Designing a minibinder for a Myxococcales peroxiredoxin

The target is a thioredoxin-dependent peroxiredoxin from Myxococcales.

Target sequence: MKPSALAGKHLVLYFYPKDETPGCTKEACAFRDAWKELEQANVVLVGLSTDSLESHKKFAENHKLPFHLVSDEDGAIAKAYGVPSTLGRLARQTIVIGPDGKVKKIYRSVDVSQHAAEIVADVKS

Starting binder: QKRPVLLSNKEFREAVRLIEEQNLGEVDEVEIRIPRDYSPEKVELFRILLRPPLQKSRVKRIRFRYR

In silico complex, binder last:
């Protein structure tokens, strides 16, 4: 059996309310600015919101985001991961899954000014 | 590292339904049909996102087959 491309890697799923709001843009750009460190730590980073694919495409282009974005329009993925939504917007939460495939940490409250750095520290520990 | 992927969840709900249905059967494998335009990178991300439903199920293997 072939190992998956993600074997031995951390998977970081960060859920956020909405493309292009000031907080969500700050969070995304902070992850972009930490991208070299995240790559060196073998992190797969995925941002998820209920925005459309077209919105995600523009968001990534406008801010040069190098990581994956998932359009979870009906919130089905968030529900599977236990991330709440209110009025069609996902809570700002991050789930870190370690190389063994187990949840390593859940950030149920995120300070966007410090979050990318704390994720880098988490995946290195 | 591969190119960033933009992925819709259109197929996600159906895949979860199929996985959950197999909890009632004797078959250990679920075949999930995916759009022909899914790149290998999209397929891999989709597989990853299915981890929680799989971990809660009796399904041992997923096989993807293009439509």
């Amino acid at each position: 059996m072939k190992p998956s491309a993600l074997a031995g890697k951390h998977l970081v799923l960060y859920f956020y309310p909405k493309d292009e709001t000031p907080g969500c843009t700050k969070e995304a750009c902070a992850f972009r600015d930490a991208w070299k460190e995240l790559e060196q730590a073998n992190v797969v980073l995925v941002g998820l919101s209920t925005d459309s694919l077209e919105s995600h495409k523009k968001f990534a282009e406008n801010h040069k985001l190098p990581f994956h974005l998932v359009s979870d329009e009906d919130g089905a993925i968030a529900k599977a991961y236990g991330v709440p939504s209110t009025l069609g917007r996902l809570a700002r939460q991050t789930i870190v899954i370690g190389p063994d495939g187990k949840v390593k940490k859940i950030y149920r409250s995120v300070d966007v000014s410090q979050h990318a750095a704390e994720i880098v520290a988490d995946v290195k520990s | 590292q591969k190119r960033p992927v933009l992925l819709s969840n259109k197929e996600f709900r159906e895949a979860v339904r199929l996985i959950e249905e197999q909890n009632l059967g004797e078959v250990d494998e679920v075949e999930i049909r995916i759009p022909r335009d899914y790149s290998p990178e999209k397929v891999e991300l989709f597989r990853i996102l299915l981890r929680p439903p799989l971990q809660k199920s009796r399904v041992k293997r997923i096989r993807f087959r293009y439509r």

All structures and binding effects described here are computed predictions, not measurements.

Problem: Binder L7 lies in the first strand, packing against target V70 and forming backbone hydrogen bonds with target L69 and S71. What does L7→E do?

Solution: Computed binding goes down sharply. The binder shifts, and E7 touches target L53 instead of its old partners. A charged side chain probably suits this hydrophobic spot poorly.

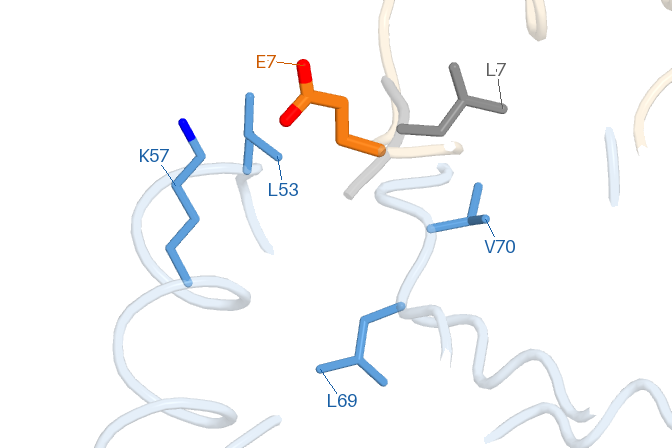
L7→E near target L53, K57, L69 and V70, with the old side chain gray, the new one orange and target residues blue. Here and below, any dashes link polar atoms that lie close in one sampled model; the description keeps to bonds found in a majority of the models.

Problem: Binder V5 pairs with the target strand at H68 and L69, F12 rests on target A76, I77 and A80, and E44 touches target L6. How does a design with V5→T, F12→M and E44→R fare?

Solution: Computed binding drops steeply. No reliable bound arrangement emerges, and the three edits cannot be judged separately.

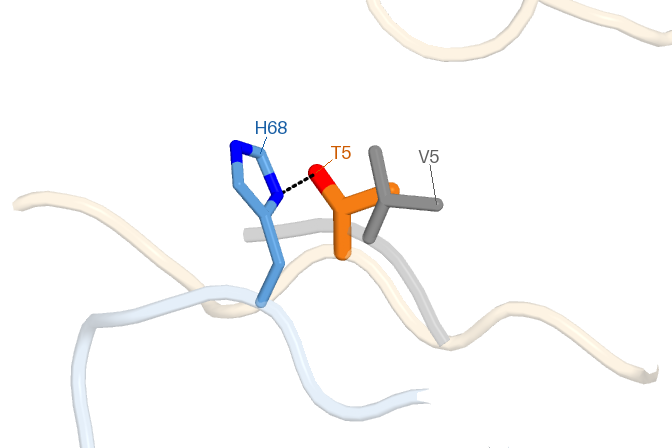
V5→T beside target H68.

Problem: Binder S8, in the first strand, only grazes target L53 and S71. What follows from S8→M?

Solution: Computed binding goes down. M8 does pack against target L53, so an added hydrophobic contact is apparently not enough here.

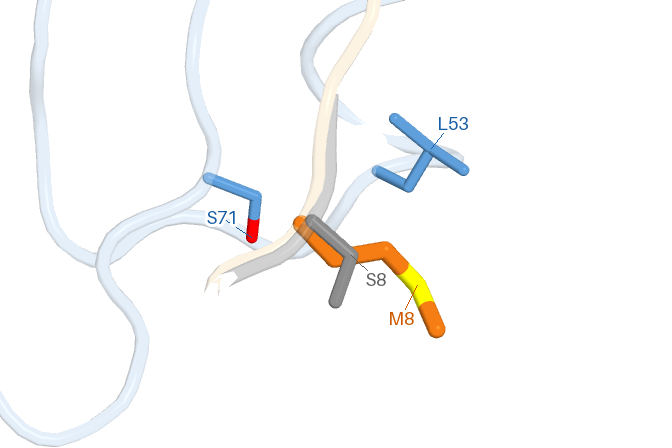
S8→M with target L53 and S71.

Problem: Binder L49, in the second helix, sits against target V70 and I77. What is the effect of L49→F?

Solution: This design has lower computed binding. F49 also reaches target L13 and Y81, but binder F12 and P53 lose target A80. The bulkier ring may push its neighbors out of place.

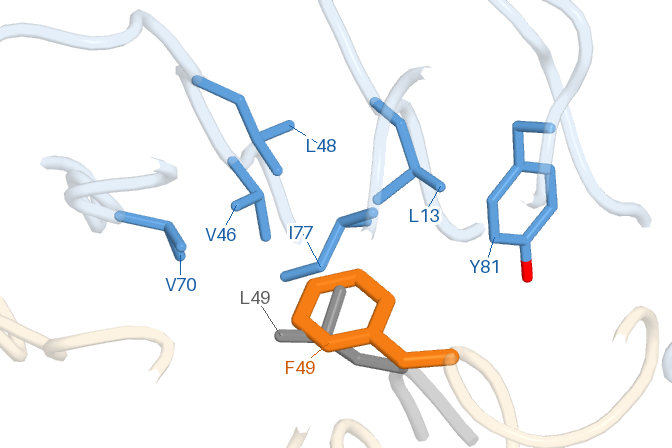
L49→F among target L13, V46, L48, V70, I77 and Y81.

Problem: What happens when binder S8, at the fringe of target L53 and S71, takes the edit S8→D?

Solution: Computed binding goes up, and this design becomes the parent sequence. D8 brushes the same residues just as lightly, so the contacts do not explain the gain.

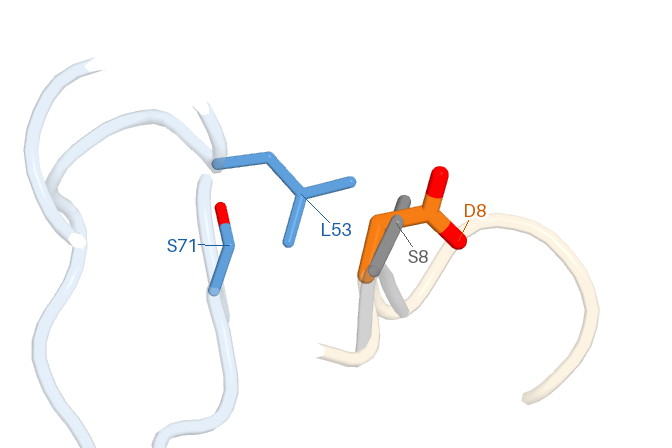
S8→D with target L53 and S71.

Problem: Binder L6 packs against target K57 and L69, D8 skims target L53 and S71, and P52 meets target Y81. What comes of L6→I, D8→V and P52→W?

Solution: Computed binding falls far below that of the parent sequence. I6 forms backbone hydrogen bonds with target L69 and S71, V8 moves onto target V70 and I77, and W52 touches target Y81 and V103. Binder V5 loses its bond to target L69, suggesting that the strand has slipped out of register.

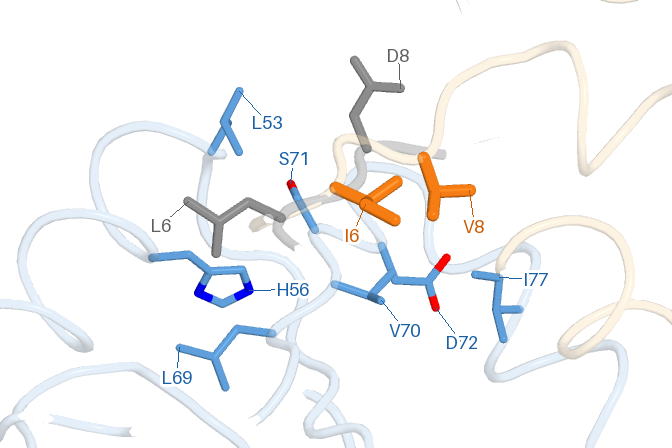
L6→I and D8→V near target L53, H56, L69, V70, S71, D72 and I77.

Problem: Binder V5 holds target H68 and L69, while D8 lightly touches target L53 and S71, and R61 grazes target K2. How do V5→N, D8→A and R61→E perform together?

Solution: Computed binding goes down by a wide margin. N5 still pairs with target L69 but loses the hydrogen bond to H68, A8 stays peripheral, and E61 has no lasting contact. Asparagine's low preference for strands may contribute, though D8 is also gone.

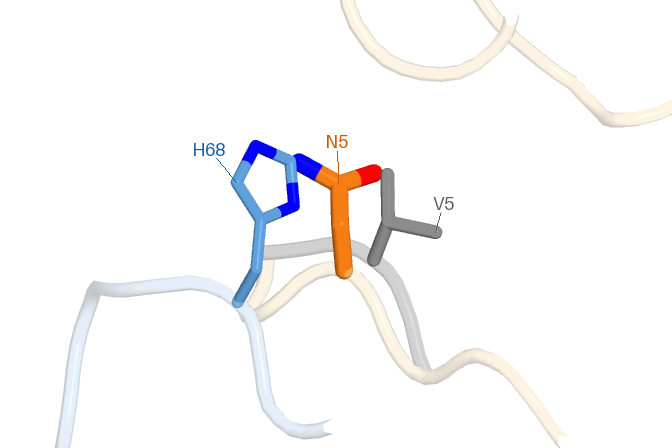
V5→N beside target H68.

Problem: Binder D8 has only glancing contact with target L53 and S71. What does D8→T do alone?

Solution: It brings a large fall in computed binding, with no dependable placement of the binder. Position 8 evidently matters more than its sparse contacts suggest.

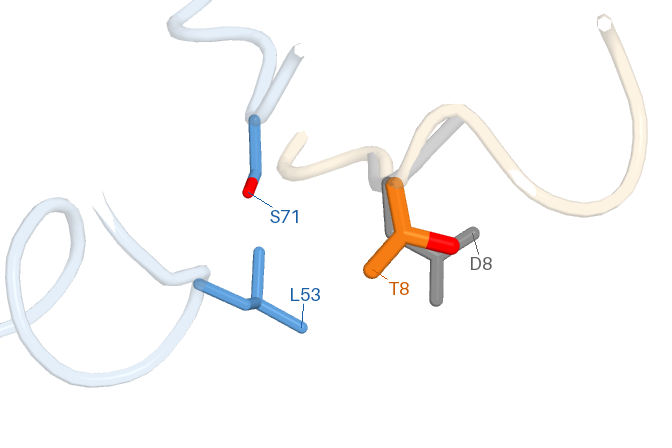
D8→T with target L53 and S71.

Problem: Binder P4 rests on target P66 and F67. Binder L49 packs against target V70 and I77 and hydrogen-bonds with Y81, while L54 has no regular partner. What about P4→N, L49→Y and L54→A?

Solution: Computed binding is much lower, and the model cannot settle on a complex. Crowding by Y49 would fit the earlier phenylalanine result, but either other edit could be responsible.

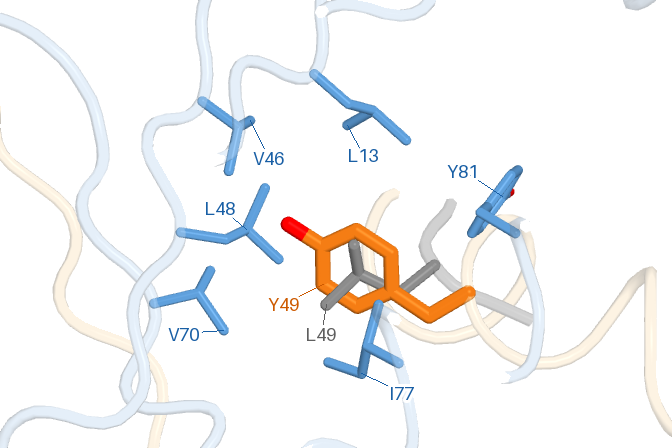
L49→Y among target L13, V46, L48, V70, I77 and Y81.

Problem: Binder N9 hydrogen-bonds with target S71, D72 and D74. Binder L45 lies on target V46 and H68, and L49 on target V70 and I77. How does a design with N9→D, L45→Y and L49→F compare?

Solution: Computed binding goes down heavily, leaving no trustworthy structure. D9 might repel the target aspartates, and the two rings might crowd the helix face, but these effects are not separated.

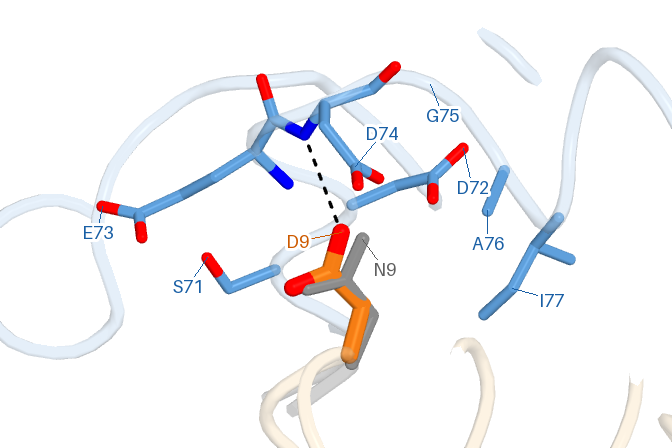
N9→D beside the target stretch from S71 to I77.

Problem: Binder F12 covers target A76, I77 and A80, L45 meets target V46 and H68, and R51 touches target G101. What results from F12→W, L45→Q and R51→Y?

Solution: The design suffers a large drop in computed binding. W12 retains only target I77, Q45 hydrogen-bonds with target H68 but leaves V46, and Y51 lies on target L6. Lost hydrophobic packing plausibly outweighs the new bond.

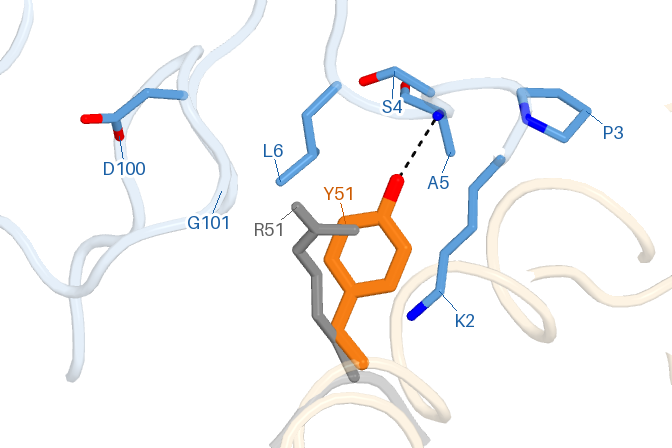
R51→Y near target K2, P3, S4, A5, L6, D100 and G101.

Problem: Binder V5 packs against target H68 and bonds through its backbone to H68 and L69. What does V5→Y change?

Solution: Computed binding goes down greatly, although Y5 keeps those contacts. Elsewhere, binder L49 loses target V70, so the large ring may disturb how the helix sits.

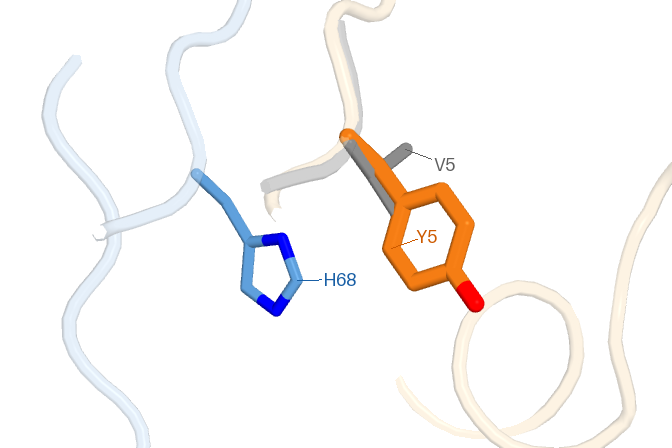
V5→Y beside target H68.

Problem: Binder L6 touches target K57 and L69, while V43 and L54, in the second helix, make no consistent target contact. What do L6→F, V43→I and L54→I do?

Solution: Computed binding rises, and all three edits pass into the new parent sequence. F6 keeps the old partners and adds target L53, H56 and A60, while both isoleucines stay off the interface. A ring filling the space between target helix and strand is a likely reason, though it is never tested alone.

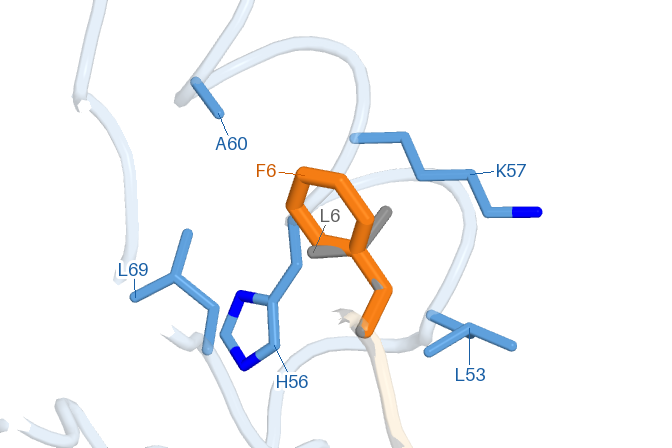
L6→F among target L53, H56, K57, A60 and L69.

Problem: Binder R3 grazes target H68, L45 packs against target V46, H68 and V70, and P52 lies on target A80 and Y81. What is the result of R3→Q, L45→N and P52→K?

Solution: Computed binding plunges, and the binder's position becomes uncertain. Polar side chains at 45 and 52 probably suit these largely nonpolar surfaces badly, but no single edit can be blamed.

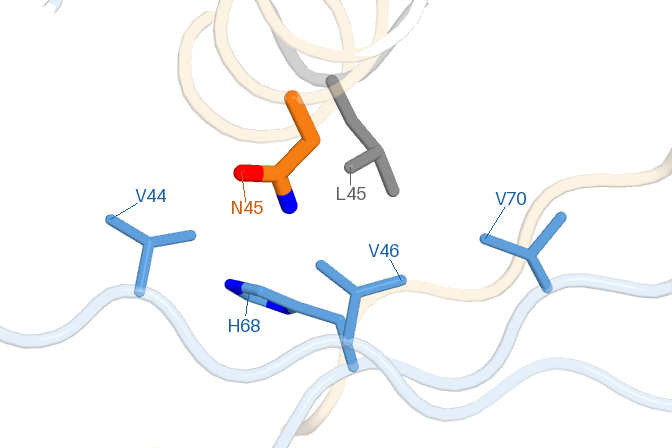
L45→N near target V44, V46, H68 and V70.

Problem: Binder L18, in the first helix, has no persistent target contact. How does L18→R fare?

Solution: Computed binding stays about level, and the parent sequence is kept. R18 also stays clear of the target, which probably explains the tolerance.

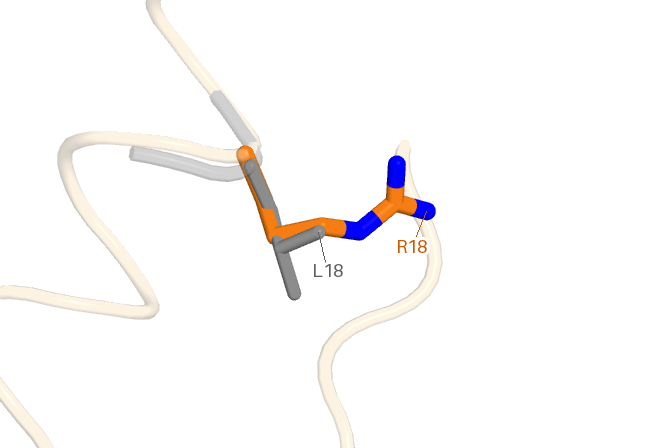
L18→R, with no target residue close enough to draw.

Problem: Binder R61, in the third strand, just brushes target M1. What does R61→F do?

Solution: Computed binding hardly moves, and the edit is not carried forward. F61 grazes the same residue, apparently too lightly for its chemistry to matter.

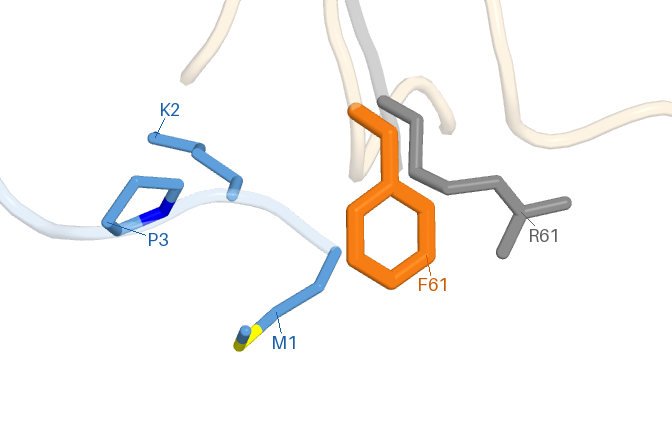
R61→F near target M1, K2 and P3.

Problem: Binder D8 skims target L53 and S71, K56 skims target A80, and V59 has no stable partner. What follows from D8→F, K56→R and V59→M?

Solution: Computed binding goes down a long way. F8 packs against target V70 and I77, R56 hydrogen-bonds with the backbone of target A80, and M59 remains uninvolved. Binder L45 loses target V70, so F8 may be intruding on the helix's space.

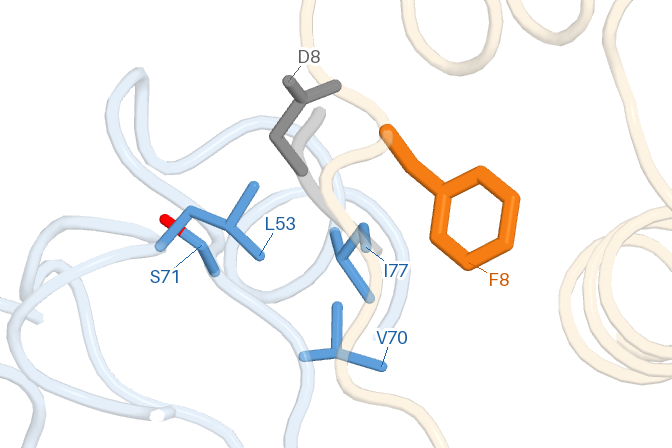
D8→F near target L53, V70, S71 and I77.

Problem: Binder R13, in the first helix, forms a salt bridge with target D74 and packs against A76. What is the effect of R13→M?

Solution: Computed binding declines. M13 keeps target A76 but cannot form the salt bridge, which suggests that the positive charge is useful.

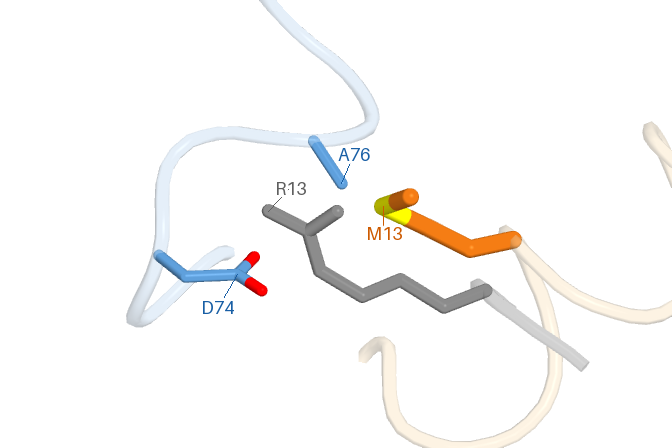
R13→M with target D74 and A76.

Problem: Binder P4, just before the first strand, rests on target P66 and F67. What does P4→M do?

Solution: Down goes computed binding, even though M4 adds target L65 to those contacts. Binder L45 loses target V70, and proline's rigidity may have helped position the strand.

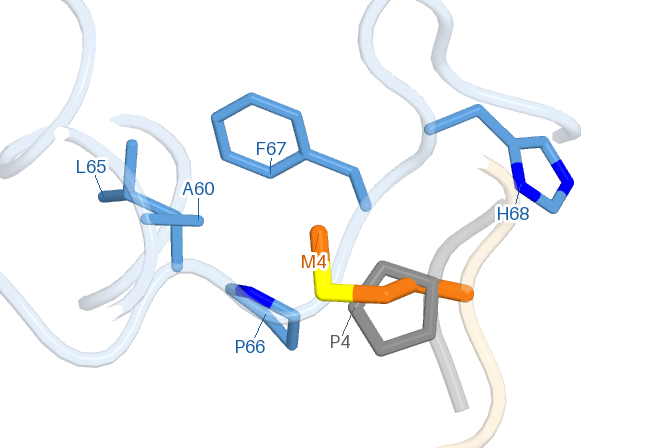
P4→M near target A60, L65, P66, F67 and H68.

The best design carries L6→F, S8→D, V43→I and L54→I. Its computed binding is far above that of the starting binder, and its interface is modelled with confidence.

Final binder: QKRPVFLDNKEFREAVRLIEEQNLGEVDEVEIRIPRDYSPEKIELFRILLRPPIQKSRVKRIRFRYR

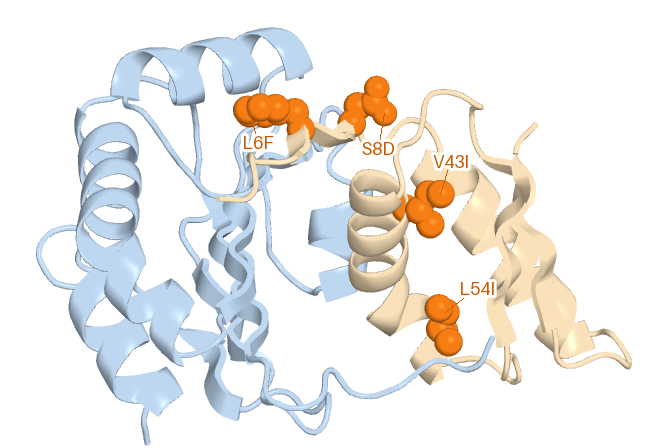
The whole final complex, with the target pale blue, the binder pale orange and side chains that differ from the start as orange spheres.

For this target, the predictions favor a binder strand paired with target H68 to S71 through the backbones of V5, L7 and N9. They favor proline at binder position 4, compact valine at 5, leucine at 7 and probably phenylalanine at 6, facing the target helix from L53 to A60. Aspartate is the best residue tried at 8, for reasons the contacts leave open. Beside the target's acidic loop, the favored design uses N9 for hydrogen bonds and R13 for a salt bridge to target D74.

Binder F12, L45, I48, L49 and P52 supply nonpolar packing across target L11, V46, V70, I77, A80 and Y81, while positions 18 and 61 tolerate the edits tried alone. The predictions argue against a negative charge at 7, aromatic rings at 5 or 49, and removing the charge at 13. Less certainly, since those edits come in groups, they disfavor polar residues at 45 and anything that shifts the strand's register.